Researcher: The target is the RNase H domain of the Gag-Pol polyprotein from xenotropic MuLV-related virus.

Target sequence: PDADYTWYTDGSSFLQEGQRRAGAAVTTETEVIWARALPAGTSAQRAELIALTQALKMAEGKKLNVYTDSRYAFATAHVHGEIYRRRGLLTSEGREIKNKNEILALLKALFLPKRLSIIHCPGHQKGNSAEARGNRMADQAAREAAM

Starting minibinder: EKWRATYDPEKAKWTLERDGEEVSDRERLEFAYRAIEGIIEELEEYGDEEARELIRMYRRFLRVVERMMRRLQ

Modeller: All structures and binding effects here are computed, not measured.

Researcher: The first candidate has P9K, or P9->K, in a binder loop and V64->I in helix 2. How does it fare?

Modeller: Predicted affinity is slightly higher, so it becomes the parent sequence for further replacements. Proline only grazes target K114, whereas lysine hydrogen-bonds to the target's F111 backbone. Isoleucine, like valine, rests against target R87.

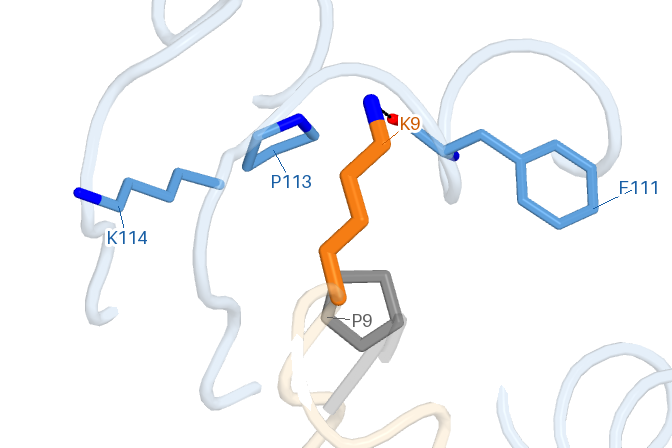
P9->K beside target F111 and K114, with the old side chain gray, the new orange and target residues blue. Here and below, any dashes link polar atoms that lie close in one sampled model; the description keeps to bonds found in a majority of the models.

Researcher: What about W3->S, T6->N and W14->N in the strands, with Y58->L in helix 2?

Modeller: Predicted affinity is far lower, and the parent stays. No reliable pose emerges. Removing aromatic rings that cover target F74, L110 and H80 plausibly costs too much buried surface.

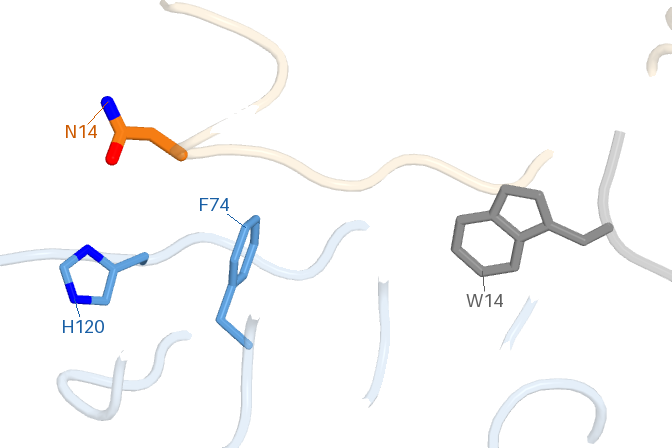
W14->N with target F74 and H120, the old binder overlaid on the new pose.

Researcher: And W14->L with E42->Y in helix 1?

Modeller: The pair is predicted to be neutral and is not kept. Leucine retains target G81, exchanging L110 for E82 and R85. Tyrosine reaches target L49 and I103, but the added contacts bring no net gain.

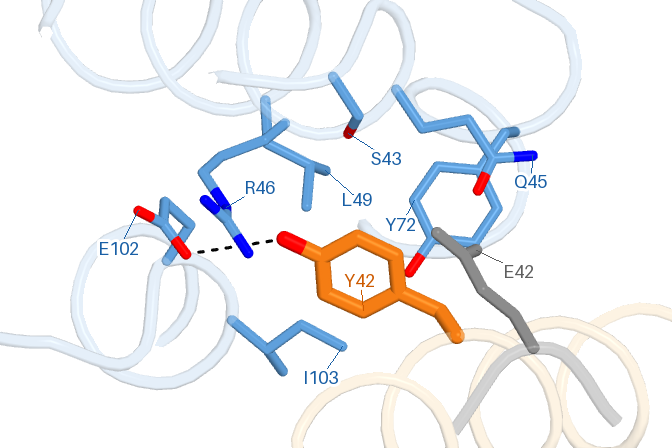
E42->Y among target Q45, L49, Y72 and I103.

Researcher: Y7->I in strand 1, with F31->V in helix 1?

Modeller: Predicted affinity is about unchanged, so the parent stands. Isoleucine keeps the backbone pairing with target L116 and adds F111. The smaller valine retains target H78 but loses F74 and A75.

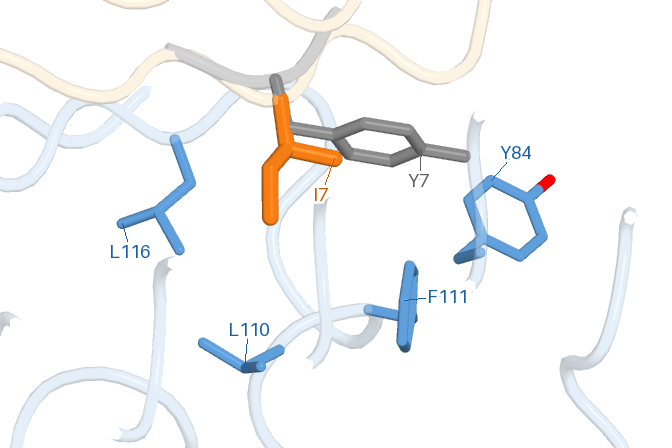
Y7->I near target F111 and L116.

Researcher: Suppose Y7->I comes with nearby A5->L, and M68->D in helix 2?

Modeller: That is predicted to be beneficial, and all three carry forward. Leucine extends alanine's contact with target F74 to A77 and H78, while isoleucine meets target L110 and L116. Aspartate adds a salt bridge to target R86, which methionine merely touches. Both packing and charge may contribute.

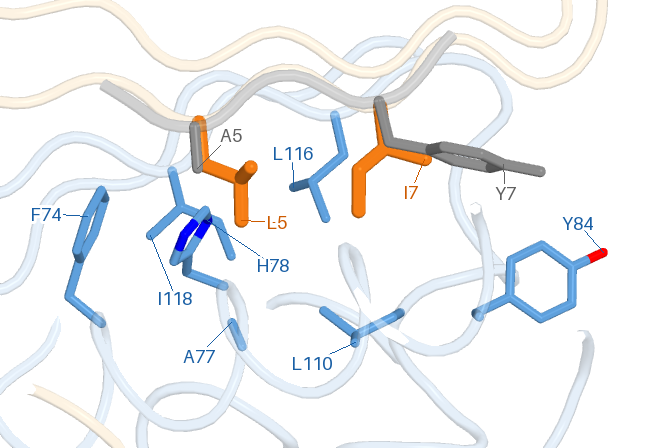
A5->L and Y7->I with target F74, A77, H78, L110 and L116.

Researcher: What do D25->E, A35->E, E53->Q and F61->Y do across the helices?

Modeller: Predicted affinity is higher, giving a new parent sequence. The longer binder E25 forms salt bridges with target R85 and R86, and binder E35 hydrogen-bonds to target H78. Tyrosine preserves phenylalanine's packing against target H80 and I83, adding V79 and a hydrogen bond to H80. Position 53 has no lasting contact either way.

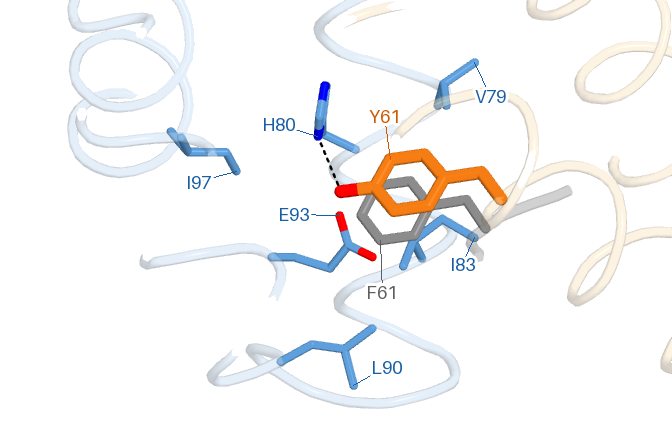
F61->Y beside target V79, H80 and I83.

Researcher: E1->N at the terminus, with T6->H, E42->R and I64->Q?

Modeller: These are predicted to be strongly deleterious and are dropped. Glutamine gives up isoleucine's packing against target I83 and R87. Positions 6 and 42 keep their hydrogen bonds, and position 1 remains peripheral. The binder also shifts, obscuring the cause.

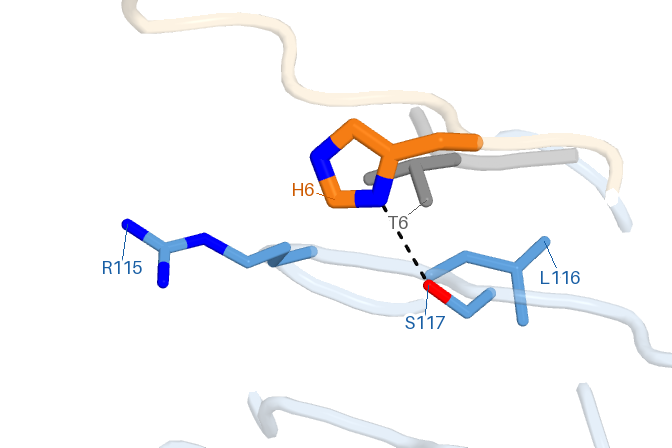
T6->H near target R115 and S117.

Researcher: How about K2->M in the opening loop, with E42->Y?

Modeller: Predicted affinity is lower; neither stays. Methionine still touches target I119 and C121 but cannot form lysine's salt bridge with E131. Tyrosine trades the hydrogen bond to target Q45 for hydrophobic contacts.

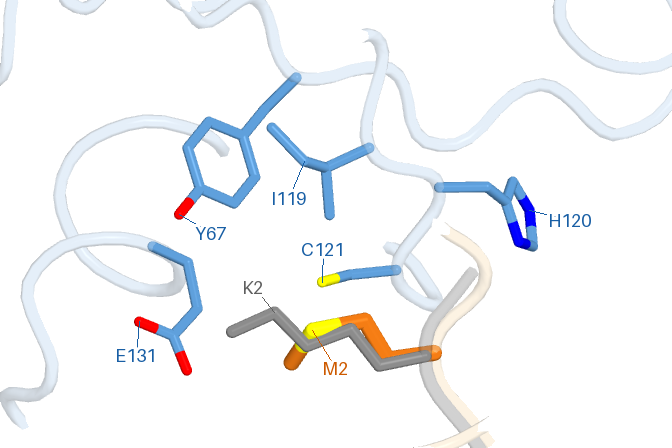
K2->M with target I119, C121 and E131.

Researcher: And the helix replacements E25->Y, E50->Y, Q53->Y and Y58->N?

Modeller: The candidate is discarded, with much lower predicted affinity. Salt bridges to target R85, R86 and R46 disappear, and the short asparagine hardly reaches target H80. New tyrosine contacts around target T91 and N99 apparently cannot compensate.

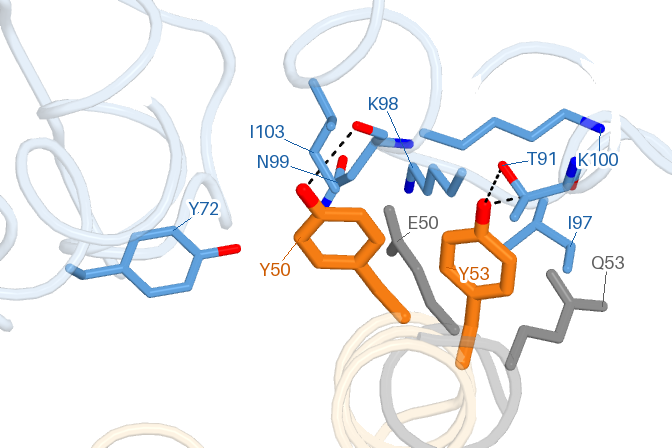
E50->Y and Q53->Y near target T91, K98, N99 and K100.

Researcher: What does Y61->L do alone?

Modeller: It is predicted to be highly deleterious, so tyrosine stays. Leucine touches target L90 instead of V79, H80 and I83, and loses the H80 hydrogen bond. Since phenylalanine also lies against that helix, an aromatic ring probably suits this site.

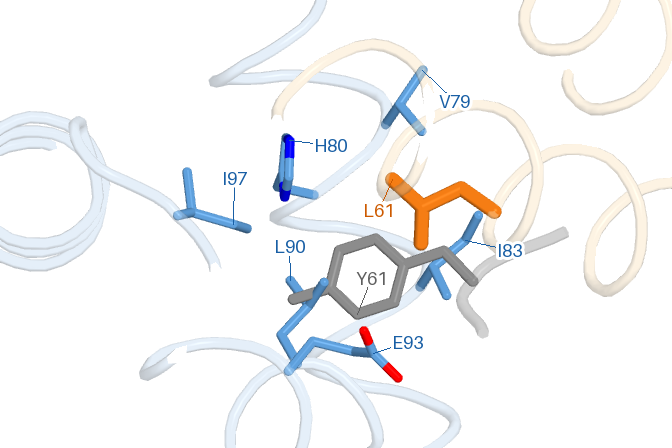
Y61->L with target V79, H80, I83 and L90.

Researcher: R26->L and E42->Y, both in helix 1?

Modeller: Predicted affinity is lower, leaving the parent in place. Neither residue at 26 engages the target steadily. Tyrosine again swaps the bond to target Q45 for L49, Y72 and I103, which looks like an unfavorable exchange here.

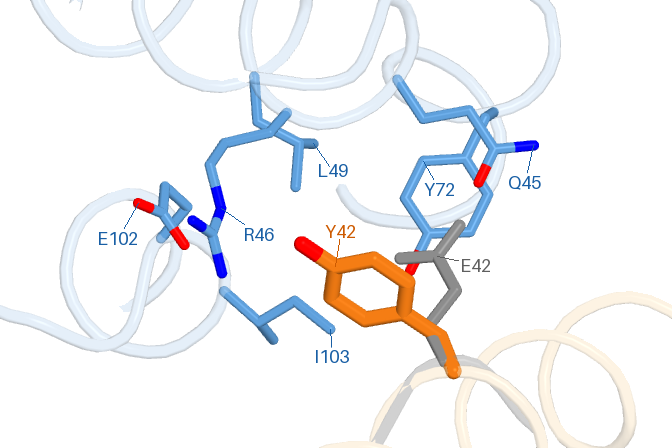
E42->Y near target Q45, L49 and Y72, with the old binder superimposed on the new pose.

Researcher: What about K9->F in the loop?

Modeller: It is predicted to be deleterious, and lysine remains. Both touch target F111, but phenylalanine lacks the hydrogen bond to its backbone. Proline lacks it too, suggesting that this bond matters.

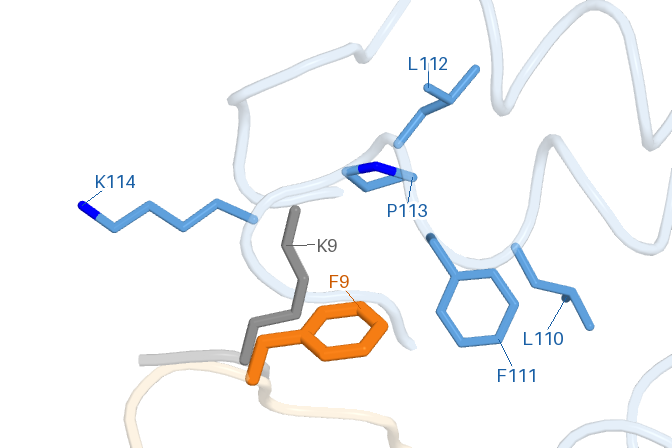
K9->F beside target F111 and K114.

Researcher: And W14->L with L43->Y in helix 1?

Modeller: Predicted affinity is higher, and both enter the parent sequence. Position 43, previously without a stable partner, now touches and hydrogen-bonds to target Y72. Binder L14 keeps target G81 and gains E82, shedding Y84, R85 and F111. The new bond could explain the gain, though neither replacement is isolated.

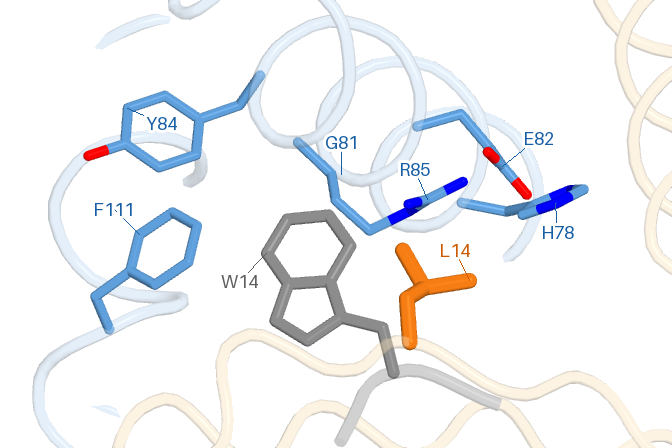
W14->L among target G81, E82, Y84, R85 and F111.

Researcher: K2->I, with Y58->R and R67->Q in helix 2?

Modeller: Predicted affinity is far lower, so none is adopted. Isoleucine loses target E131 and I119, and arginine leaves target V79 and H80 for Y72 and T76. Glutamine removes a likely repulsion from target R87, seemingly too little to offset those losses.

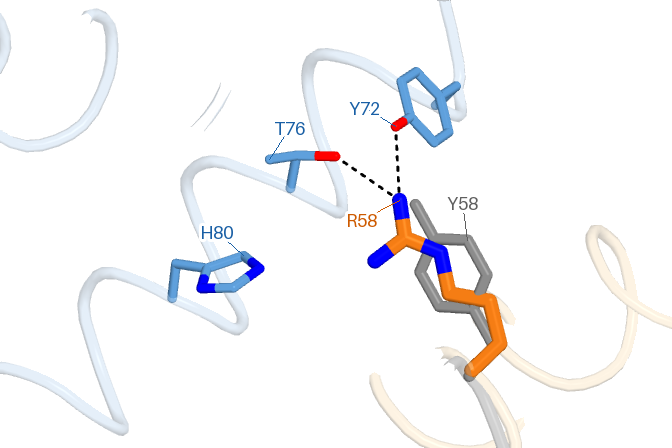
Y58->R with target Y72, T76 and H80, the old binder overlaid on the new pose.

Researcher: I7->Y, A12->Q and L14->R in the strands, plus A51->Y in helix 2?

Modeller: The set is predicted to be severely deleterious and is abandoned. Binder Y7 and R14 both engage target E82, while binder R28 loses its salt bridge there, suggesting competition. The new arginine also approaches the positive target R85. Glutamine finds no steady partner, and binder Y51 gains target K98.

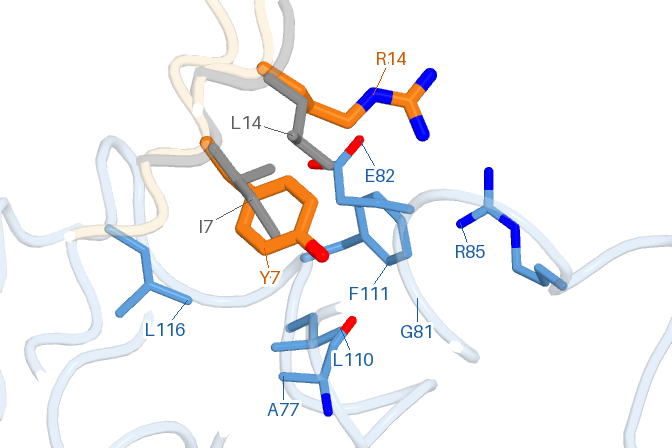
I7->Y and L14->R near target E82, R85 and L116.

Researcher: How does R60->H in helix 2 compare?

Modeller: Predicted affinity is lower, so arginine is retained. Its salt bridge with target E93 vanishes, probably because histidine is shorter and mostly uncharged.

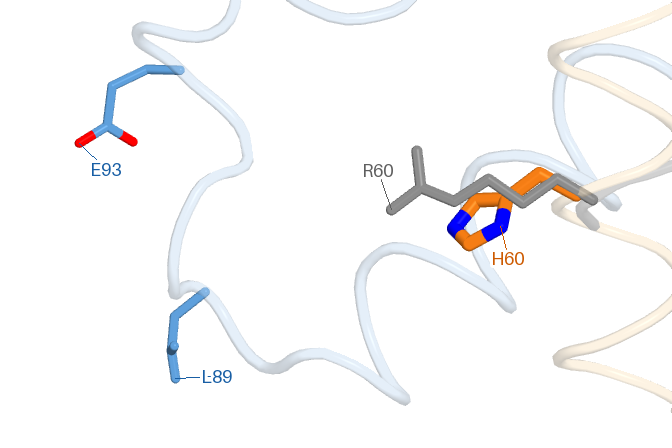
R60->H with target L89 and E93.

Researcher: W3->L and L5->H in strand 1?

Modeller: Together they are predicted to be deleterious and are set aside. Backbone pairing and contact with target F74 survive. Histidine loses target A77 and hydrogen-bonds to H78, while binder E35 loses its own bond to that residue, perhaps through displacement.

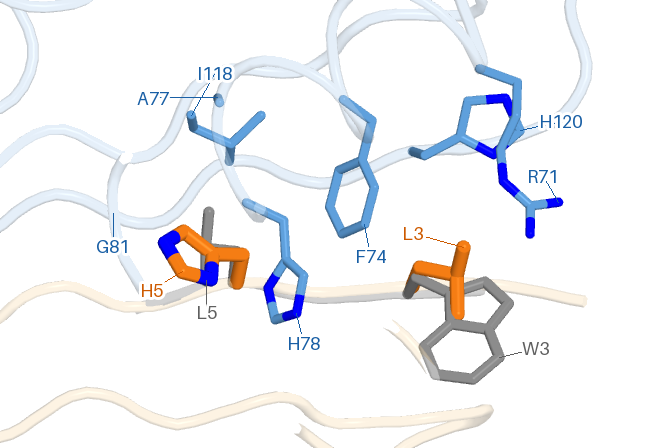
W3->L and L5->H around target F74, A77 and H78.

Researcher: And F31->V by itself?

Modeller: Predicted affinity is higher, and valine is kept. Both side chains touch target H78, so direct contacts do not explain it. Binder E35 gains a salt bridge with target R71, possibly given room by valine. The earlier neutral pairing with Y7->I suggests that context matters.

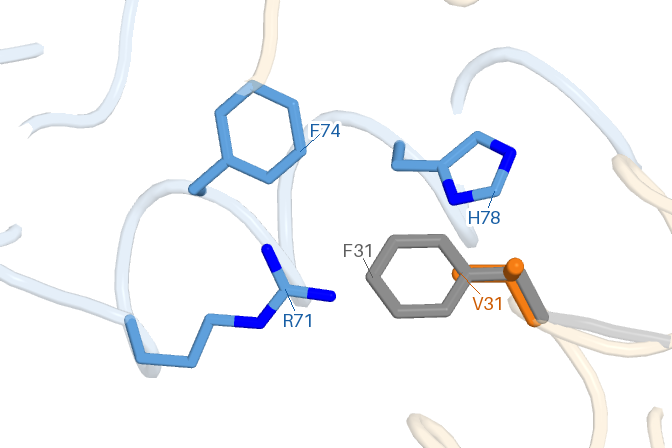
F31->V beside target R71, F74 and H78.

Researcher: D8->E in strand 1, with I39->H in helix 1?

Modeller: These are predicted to be slightly deleterious, so the parent holds. Either acid rests against target R115. Histidine keeps target Y72 but exchanges nonpolar contact with A75 for a hydrogen bond to T76.

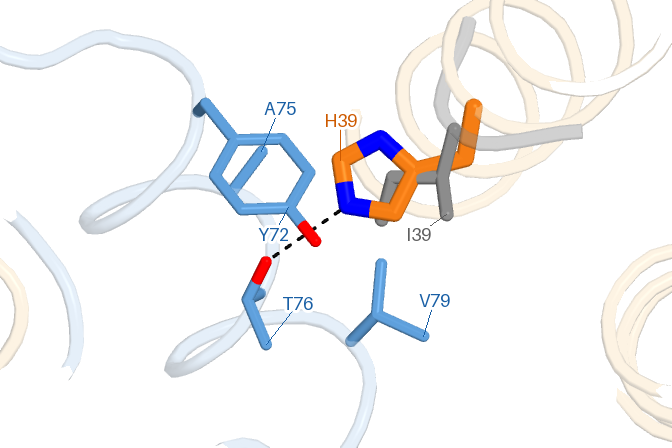
I39->H near target Y72, A75 and T76.

Researcher: Which design is best overall?

Modeller: The candidate that adds F31->V alone, with far higher predicted affinity than the start and a confidently modelled interface.

Its sequence: EKWRLTIDKEKAKLTLERDGEEVSERERLEVAYREIEGIIEEYEEYGDEEARQLIRMYRRYLRIVERDMRRLQ

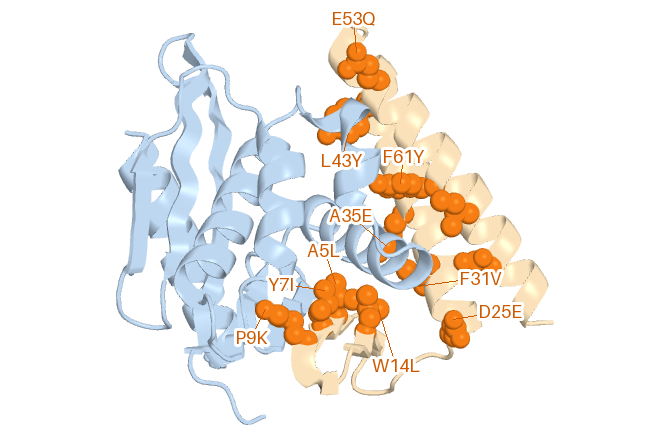
The final complex, with the target pale blue, the binder pale orange and side chains differing from the start as orange spheres.

Researcher: What does this target want from a binder?

Modeller: The predictions favor a strand whose positions 3, 5 and 7 pair with the target backbone at H120, I118 and L116, placing hydrophobic side chains against F74 and F111. Binder K9 adds a hydrogen bond beside it.

On the helices, they favor tyrosines at 58 and 61 against target V79 and H80, tyrosine at 43 beside target Y72, and compact valine at 31. Charges should be complementary: binder acids at 25, 35 and 68 face target arginines, while binder K2, R28 and R60 face glutamates.

Single replacements support the choices at 9, 31, 60 and 61; the rest are inferred from combinations and contacts. The predictions argue against stripping the aromatics at 58 and 61, crowding target E82, or trading the polar contacts at 2, 9 and 42 for hydrophobic bulk.